# Editing an antibody Fv against a Microviridae nonstructural protein

Target, a nonstructural protein from Microviridae sp., possibly a single domain: MQKSVYAVYDCKAQIFGNPFFALNDGVALRDFSTAATDPASTISQHPVDFSLFKIGMYDDFKGQLMPLEANINLGLASQFTQGELNVS

Starting antibody Fv: VH: QVQLVQSGAEVKKPGASVKLSCKASGFTFTSFDISWVRQAPGQGLEWMGEIYPGDGDTNYAQKFQGRVTITADTSTSTAYMELSSLRSEDTAVYYCARVSVLFNYDGGLTYAKVLTSWGQGTLVTVSS VL: DIQMTQSPSSLSASVGDKVTITCHASQGIINQLAWYQQKPGKAPKPLIYAASFLLSGVPSRFSGGGSGADYTLTISSLQPEDFATYYCQQSDDYPWTFGQGTKVEIK

A model of the two together, with the target as the first chain:
């Protein structure tokens, strides 16, 4: 099975965070949006500074890491902190 | 203030079902996974499954597959867990807990999940 | 399923002692490990996530360490309020699993 590899970019520090796996882009975005709305996560404190990127694929049967030709920006944390969609 | 308030204690006979509730407040209910974790008397913690209320997606521990159903009502911000075909070994305190997804610095921005907010627990006693 | 084994199952210690609890995973979990404190009749309280990060409000006498399959929780100077049962939990793969717990008692 192939897993997608993601990392969050901190534009103030100008560095990518540690890579993490998700089954697909939808799951990665869901986790990122959860973190963007949680005061305990750094990215929720400064959501304009953090972007989610897809950076590669990982084949867990073969143990192979496959970088993308270019990283894909999936969105900015502040896009997920908007008003009515965050009210429970 | 994040809160999870659970329904009251239940006494059931073997073979019955129980449906527990977990009412959430202080956070966007549709944005966080809610896990259910149980603890038999004098025993450790056992993860049963979880739901993402935003789309209703569930994930169950194989041990409970076929007996557990986790649902969410977004209009009341309430998660539910139903356990069927109860046995005496299902006697436990049942907790709901909110799953936090954290990106925090430790030699680099690090992804993690943790059960940060727990309900008070609901005792379910199964006895003949 | 990833099995989590804690050691010891229980311990007695005096106020001021250094206490170390270990947690062994049946496979590597890439630091996806949390520690919880539970007092009798209460829900568990998270202390540490990602093996070594303290949650907000957790006293600095608590620390976590380890990597791969082997992790530790350390209390540098045990306080009266630290008498509890401690659980490790992995979040690397479903189902999430907990260690069997370590009960810390006052000597």
């Amino acid at each position: 099975m192939q897993k997608s590899v993601y990392a969050v970019y901190d534009c103030k520090a100008q560095i990518f965070g540690n890579p993490f796996f998700a089954l697909n882009d939808g799951v990665a975005l869901r986790d990122f949006s959860t973190a963007a709305t949680d005061p305990a996560s750094t990215i929720s404190q400064h959501p304009v500074d953090f972007s989610l990127f897809k950076i590669g694929m990982y084949d867990d049967f073969k143990g192979q890491l496959m970088p993308l030709e270019a990283n894909i920006n999936l969105g900015l944390a502040s896009q997920f902190t908007q008003g009515e969609l965050n009210v429970s | 203030q994040v809160q999870l308030v659970q329904s009251g204690a239940e006494v059931k006979k073997p073979g019955a079902s129980v449906k527990l509730s977990c009412k959430a407040s202080g956070f966007t209910f549709t944005s966080f996974d809610i896990s259910w974790v149980r603890q038999a008397p004098g025993q450790g913690l056992e993860w049963m499954g979880e739901i993402y209320p935003g789309d209703g997606d569930t994930n169950y521990a194989q041990k409970f597959q076929g007996r557990v159903t986790i649902t969410a009502d977004t209009s009341t911000s309430t998660a539910y867990m139903e356990l069927s075909s109860l046995r005496s070994e299902d006697t436990a305190v049942y907790y709901c807990a909110r799953v936090s997804v954290l990106f925090n610095y430790d030699g680099g921005l690090t992804y993690a999940k943790v059960l940060t907010s727990w309900g008070q627990g609901t005792l379910v006693t199964v006895s003949s | 399923d990833i099995q989590m084994t804690q050691s010891p199952s229980s311990l007695s210690a005096s106020v001021g002692d250094k206490v170390t609890i270990t947690c062994h995973a049946s496979q590597g979990i890439i630091n996806q490990l949390a520690w919880y404190q539970q007092k009798p009749g209460k829900a568990p309280k998270p202390l540490i996530y990602a093996a070594s990060f303290l949650l907000s409000g957790v006293p600095s006498r608590f620390s976590g360490g380890g990597s791969g399959a082997d992790y530790t929780l350390t209390i540098s100077s045990l306080q009266p309020e630290d008498f509890a049962t401690y659980y490790c939990q992995q979040s690397d793969d479903y189902p999430w699993t907990f260690g069997q717990g370590t009960k810390v008692e006052i000597k």

The site included target helix residues R30 to A35, the stretch from D38 to I43, and neighbouring strands bearing V8, D10, F20 and F50. Heavy CDR-H3 made most of the starting contacts, with CDR-H1 and CDR-H2 alongside the helix. Residues are numbered sequentially along each chain.

Every effect described here reflects how a predicted interface was rated, so structures and outcomes alike were computed, not measured. Each mutant was made from the running best and compared with it.

## Heavy S31N and L102H

Heavy S31N with L102H gave a predicted loss. Heavy N31 kept the backbone hydrogen bond to target T34 and added a hydrogen bond to T37. In CDR-H3, however, L102 had rested against target A40 and S41, and the more polar histidine found no lasting contact. The lost packing may have outweighed the new bond.

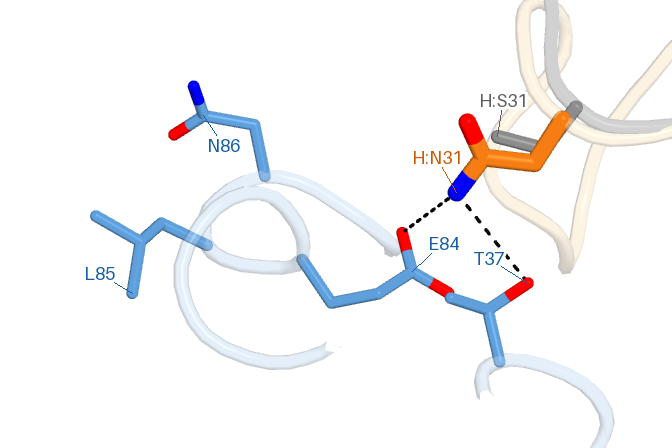
Heavy S31N near target T37, E84, L85 and N86, with the old side chain gray, the new one orange and target residues blue. Throughout, dashed lines are the polar contacts of just the one model drawn; the text counts only contacts that most of the models share.

## Heavy F32Y, S100N and F103L

The mutant carrying heavy F32Y, S100N and F103L ranked lower. Heavy Y32 and N100 preserved their predecessors' contacts. Heavy F103 had sat among target V8, F20, F32, A35 and I43, and the smaller leucine no longer reached F20. Heavy L109 gained contact with target I43, but heavy R98 lost its salt bridge to D38. Either a less well filled hydrophobic pocket or the missing charge pair could explain the decline.

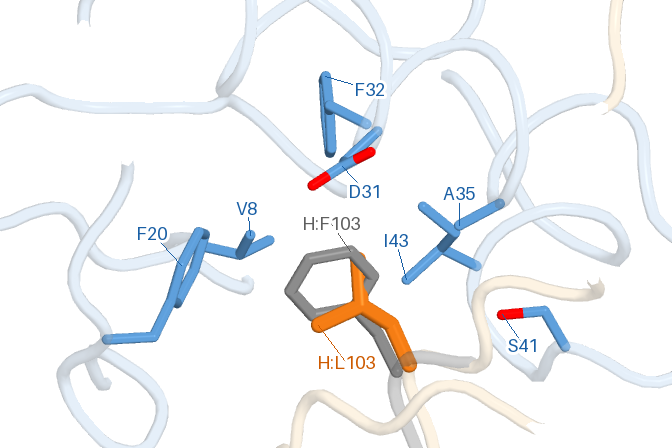
Heavy F103L among target V8, F20, F32, A35 and I43.

## Heavy Y52D and Y111W

Combining heavy Y52D and Y111W was predicted to be severely damaging, and the complex could not be modelled reliably. Heavy Y52 had lain against target R30, while heavy Y111 had packed on F20 and D31 and hydrogen-bonded to D31. Tryptophan is bulkier and lacks the hydroxyl, and aspartate offers little packing surface, so either edit could have been responsible.

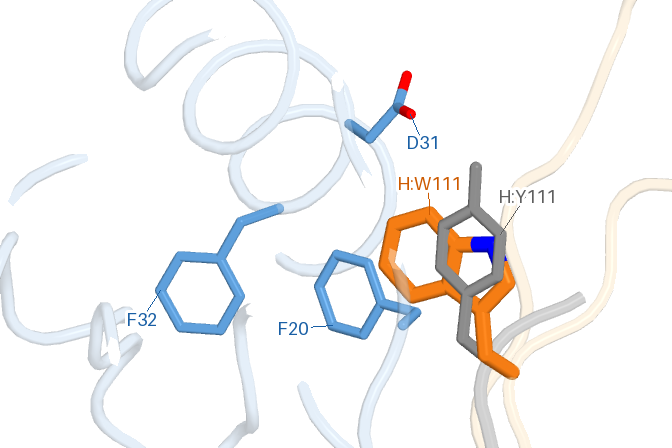
Heavy Y111W beside target F20, D31 and F32.

## Heavy F27G and G108D

Heavy F27G and G108D were predicted to be tolerated, ranking about level with the running best. Position 27 had no lasting target contact either way. Heavy G108 had only grazed target N18, whereas aspartate packed against it, but heavy F32 lost its contacts with target T34 and D38. These changes may have offset each other, and neither edit was kept.

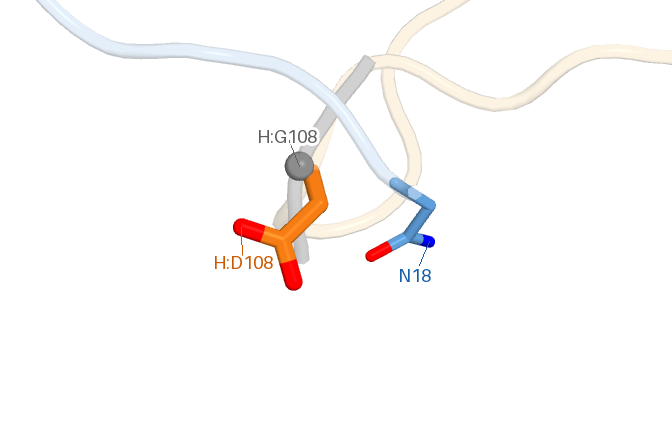
Heavy G108D next to target N18.

## Heavy F27Y and Y52W

With heavy F27Y and Y52W, the ranking was essentially unchanged. Heavy Y27 stayed clear of the target, and W52 lay against target R30 as tyrosine had. Either aromatic ring offers a flat face to an arginine, which may explain the tolerance. The starting design remained the running best.

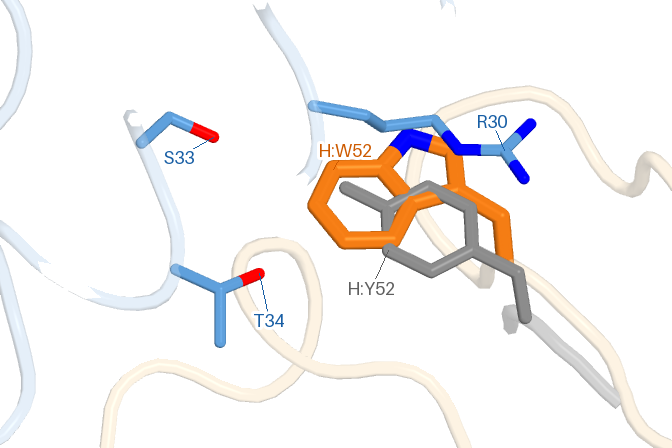
Heavy Y52W near target R30, S33 and T34.

## Heavy R98L and K113R

Heavy R98L plus K113R made a poorer predicted binder. Leucine could not replace the salt bridge from heavy R98 to target D38. Heavy R113 still paired with target D31, but brought its positive charge close to R30. Heavy N104 also lost its hydrogen bonds to target A40 and T42, although heavy G108 gained a backbone bond to N18. A poorer charge match was a plausible cause.

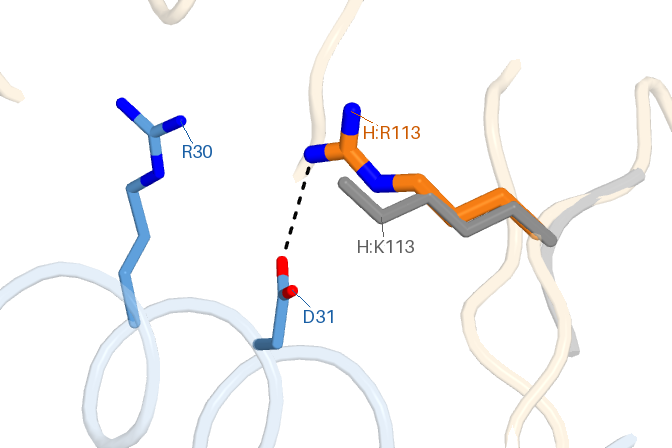
Heavy K113R beside target R30 and D31.

## Heavy F32L, L109F and Y111F

A large predicted loss followed heavy F32L, L109F and Y111F, with no dependable placement of the antibody. Heavy F32 had covered target T34 and D38, and heavy L109 had fitted against V8 and F50. Y111F removed just the hydroxyl that could bond to target D31, but the accompanying changes in shape prevented assigning the loss to it.

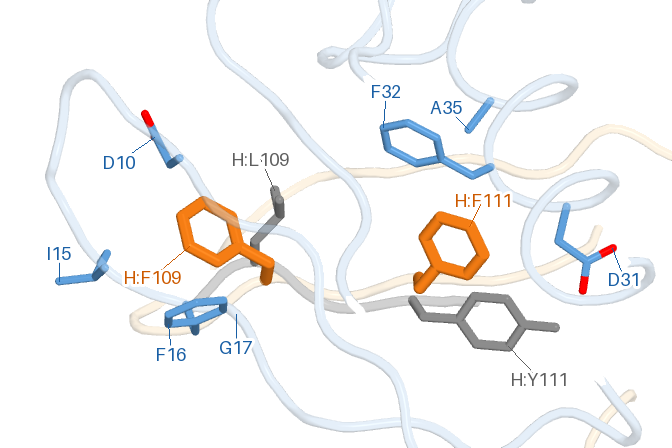
Heavy L109F and Y111F near target D10, I15, F16, G17, D31 and F32.

## Heavy S31V, N104D and L109F

Together, heavy S31V, N104D and L109F ranked lower. Heavy V31 added packing on target T37, and heavy Y105 on D10. Heavy N104 had hydrogen-bonded to target A40 and T42, but aspartate, which lacks the amide donor, made no stable contact. Heavy F109 lost leucine's packing on target V8 and F50 and only brushed N18. Hydrogen bonds from heavy F103 and T110 also disappeared, suggesting that CDR-H3 sat less snugly.

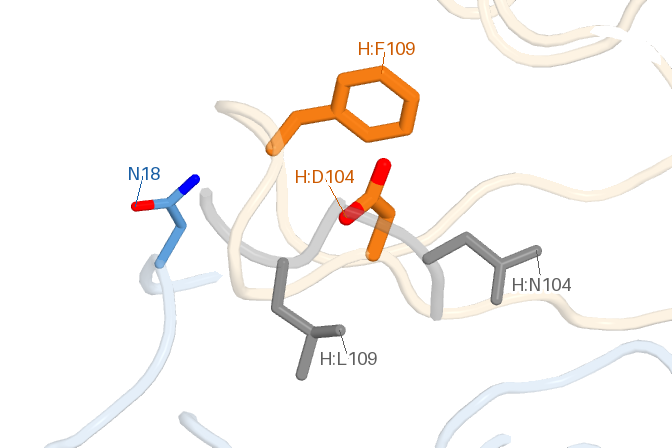
Heavy L109F and N104D with target N18, the old binder laid onto the new pose.

## Heavy S100Y and Y111I

Heavy S100Y with Y111I ranked far lower and yielded no trustworthy model of the complex. The small heavy S100 had hydrogen-bonded to target D38, where tyrosine might have been too large. Isoleucine at heavy 111 offered neither a ring for target F20 nor a donor for D31.

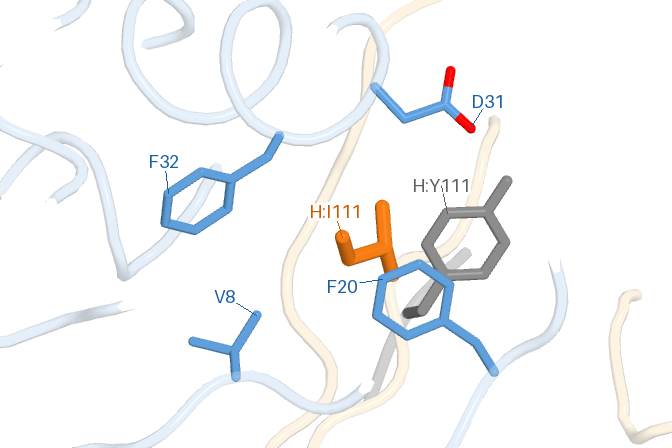
Heavy Y111I laid onto the earlier design's pose, near target V8, F20, D31 and F32.

## Heavy F29Y, Y52P and Y105L

The heavy F29Y, Y52P and Y105L mutant was a poorer predicted binder, and its position on the target was uncertain. Heavy F29 had made no lasting target contact. Proline removed the ring that met target R30 and could have strained CDR-H2. Heavy Y105 had packed on target T42 and hydrogen-bonded to D10, a bond that leucine's side chain cannot make.

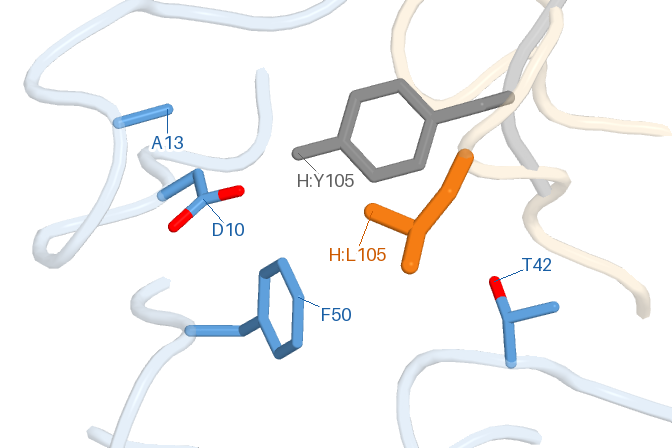
Heavy Y105L near target D10, A13, T42 and F50.

## Heavy F32Y and light D92W

Heavy F32Y and light D92W produced a predicted gain and became the running best. Heavy Y32 covered target T34 and D38 just as phenylalanine had. In CDR-L3, light D92 had made no stable contact, whereas tryptophan reached target F21. This new aromatic packing was the likelier source of the gain, although neither edit was tested alone.

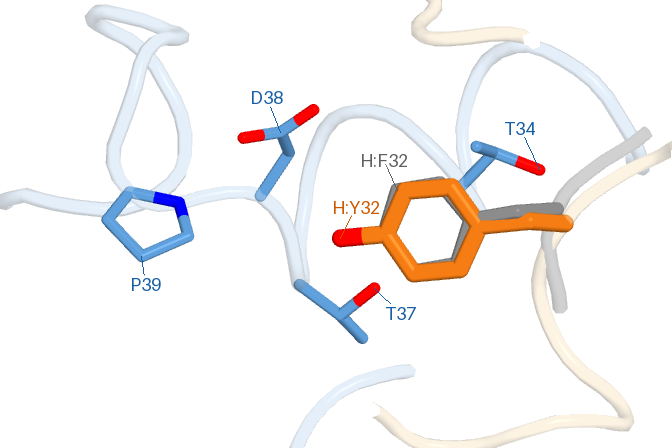
Heavy F32Y beside target T34, T37, D38 and P39.

## Heavy Y52N, Y105W and T110S

Heavy Y52N, Y105W and T110S were predicted to be strongly damaging. Heavy N52 still touched target R30, and heavy S110 kept the hydrogen bond to N18. Heavy W105 packed on target T42 but lost tyrosine's bond to D10, which may have mattered. An unfavorable approach of heavy D33 to target D31 also vanished, so the contacts did not fully explain so large a loss.

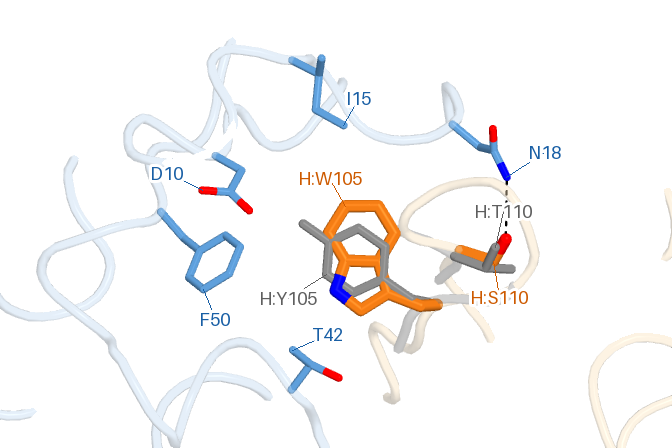
Heavy Y105W and T110S near target D10, I15, N18, T42 and F50.

## Heavy G108R and light W92D

Pairing heavy G108R with the reversion light W92D gave a predicted loss. Heavy R108 packed on target N18 and formed a backbone hydrogen bond with it, and heavy L109 reached G17. However, light D92 gave up the contact with target F21, and heavy F103 and N104 lost bonds to the target backbone at T42 and, for N104, A40. The result was consistent with a useful light W92, without isolating it.

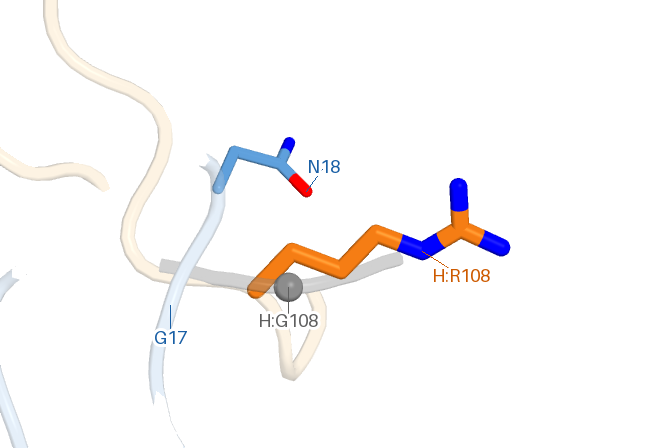
Heavy G108R beside target G17 and N18.

## Heavy D33S and G108K

Heavy D33S and G108K were predicted to be advantageous, and both were carried forward. Heavy D33 in CDR-H1 had placed a negative charge near target D31, and neutral serine removed that likely repulsion. Heavy K108 packed on target N18, and light D93 gained a salt bridge to K3. Aspartate and arginine at heavy 108 had also packed on N18 in mutants that did not improve, so charge relief may have contributed more.

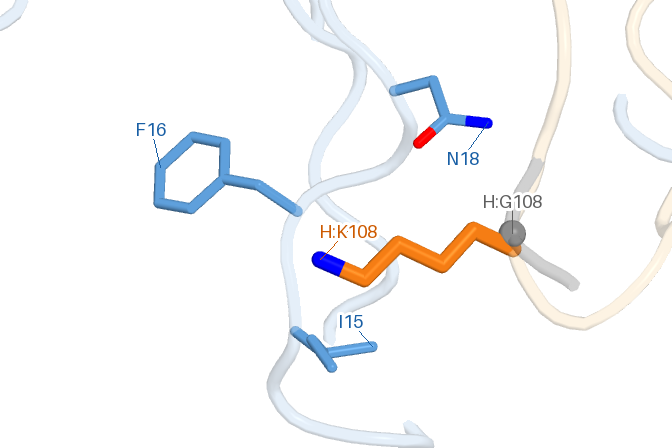
Heavy G108K near target I15, F16 and N18.

## Heavy L102T and Y111N

Heavy L102T with Y111N was a much poorer predicted binder, for which no reliable pose emerged. Threonine shortened the side chain that had rested on target A40 and S41. Asparagine could still donate a hydrogen bond, but probably lacked the reach and ring surface with which heavy Y111 had engaged both target D31 and F20.

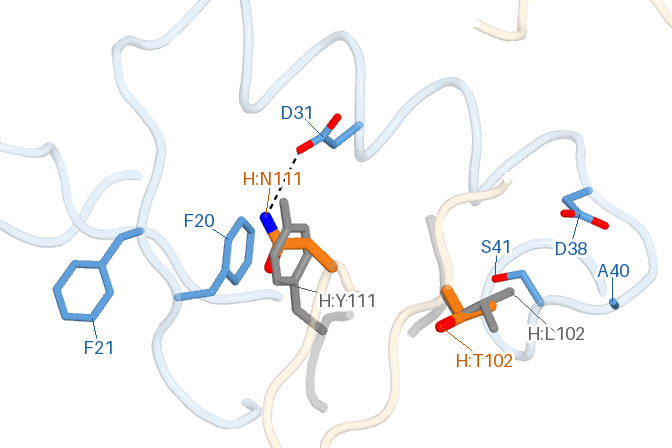
Heavy Y111N and L102T near target F20, F21, D31, D38, A40 and S41.

## Heavy D57Q, F103Y and N104S

Introducing heavy D57Q, F103Y and N104S caused a large predicted loss and left the binding mode unresolved. Glutamine removed the charge with which heavy D57 had paired with target R30. Tyrosine at heavy 103 added a hydroxyl to a ring that had occupied a hydrophobic pocket, and serine at 104 may have been too short to bond to both target A40 and T42.

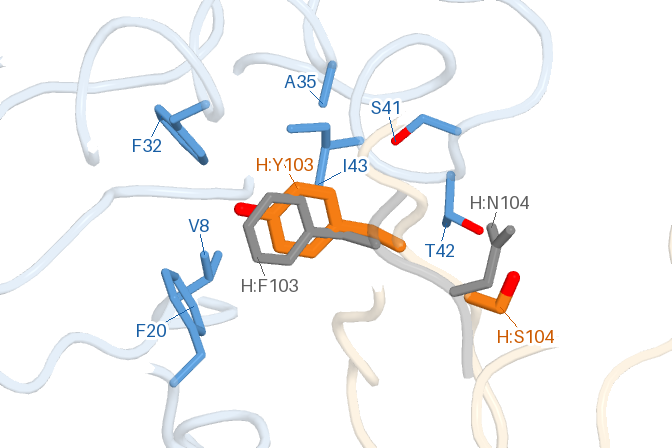
Heavy F103Y and N104S among target V8, F20, F32, A35, S41, T42 and I43.

## Heavy S31A and G54Y, and light L55Q

The mutant with heavy S31A, heavy G54Y and light L55Q ranked higher and became the running best. Heavy A31 retained the backbone hydrogen bond to target T34 and added packing on T37 and Q82. In CDR-H2, heavy G54 had made no lasting contact, whereas tyrosine also reached target Q82. Light 55 stayed out of the interface. Extending the interface to Q82 probably accounted for the gain.

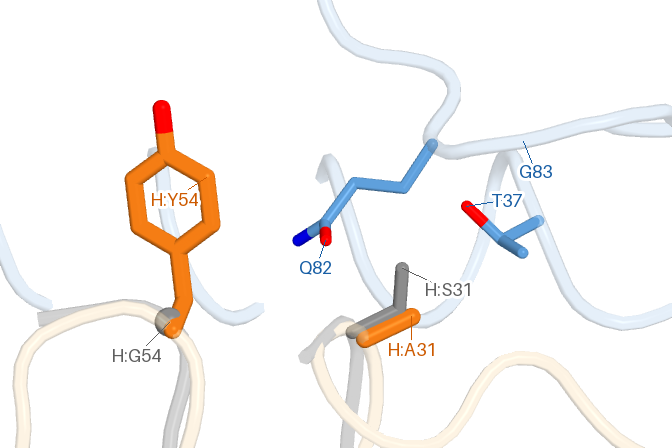
Heavy S31A and G54Y near target T37, Q82 and G83.

## Heavy Y32V, V101I and T110V

Heavy Y32V, V101I and T110V ranked far lower. Heavy I101 kept valine's contacts with target D31, T34 and A35. Heavy V32, lacking a ring, lost target D38 and only grazed T34, while heavy V110 had no hydroxyl to bond to N18. Heavy L109 gained target I43, but heavy A31 lost T37 and heavy F103 lost a bond to T42. Weakening both CDR-H1 and CDR-H3 plausibly explained the drop.

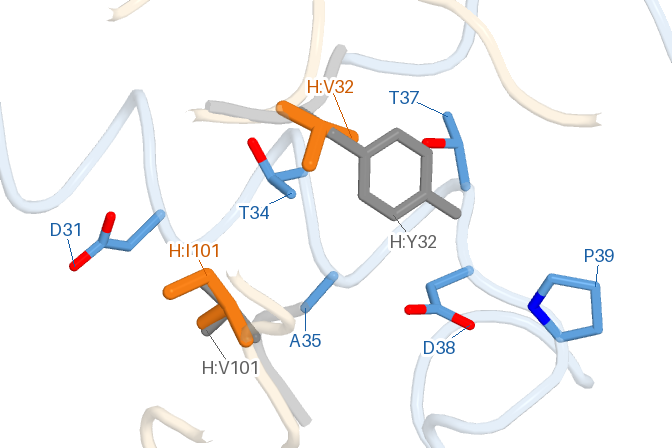
Heavy V101I and Y32V beside target D31, T34, A35, T37, D38 and P39.

## The resulting design

The overall best carried heavy S31A, F32Y, D33S, G54Y and G108K, with light L55Q and D92W. It ranked far above the start, and its interface was predicted with confidence.

Final antibody Fv: VH: QVQLVQSGAEVKKPGASVKLSCKASGFTFTAYSISWVRQAPGQGLEWMGEIYPYDGDTNYAQKFQGRVTITADTSTSTAYMELSSLRSEDTAVYYCARVSVLFNYDGKLTYAKVLTSWGQGTLVTVSS VL: DIQMTQSPSSLSASVGDKVTITCHASQGIINQLAWYQQKPGKAPKPLIYAASFLQSGVPSRFSGGGSGADYTLTISSLQPEDFATYYCQQSWDYPWTFGQGTKVEIK

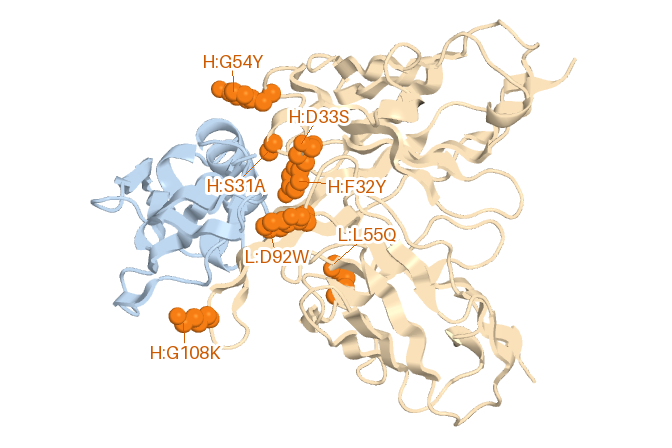
The whole final complex, with the target pale blue, the binder pale orange and side chains that differ from the start as orange spheres.

## What this target wants from a binder

The predictions favored preserving the CDR-H3 core, although edits came in groups and individual roles remain inferences. Heavy F103 supplied a nonpolar ring to the pocket formed by target V8, F20, F32, A35 and I43, with aliphatic heavy V101, L102 and L109 packing nearby. Heavy Y111 combined a ring for target F20 with a hydroxyl for D31, and every mutant replacing it ranked far lower. Hydrogen bonds favored a small donor at heavy 100 for target D38, asparagine at 104 for A40 and T42, tyrosine at 105 for D10, and a hydroxyl at 110 for N18.

The favored charges complemented the target: positive heavy R98 and K113 faced D38 and D31, while negative heavy D57 and light D93 faced R30 and K3. Around the core, the predictions favored aromatic rings at heavy 32 and 52 against the target helix, heavy A31 and Y54 toward target Q82, and light W92 against target F21.

They argued against an acidic side chain near target D31, removing salt bridges, and resizing the core's hydrophobic residues. The predicted gains came from adding packing at the edges and relieving a likely repulsion while leaving that core intact.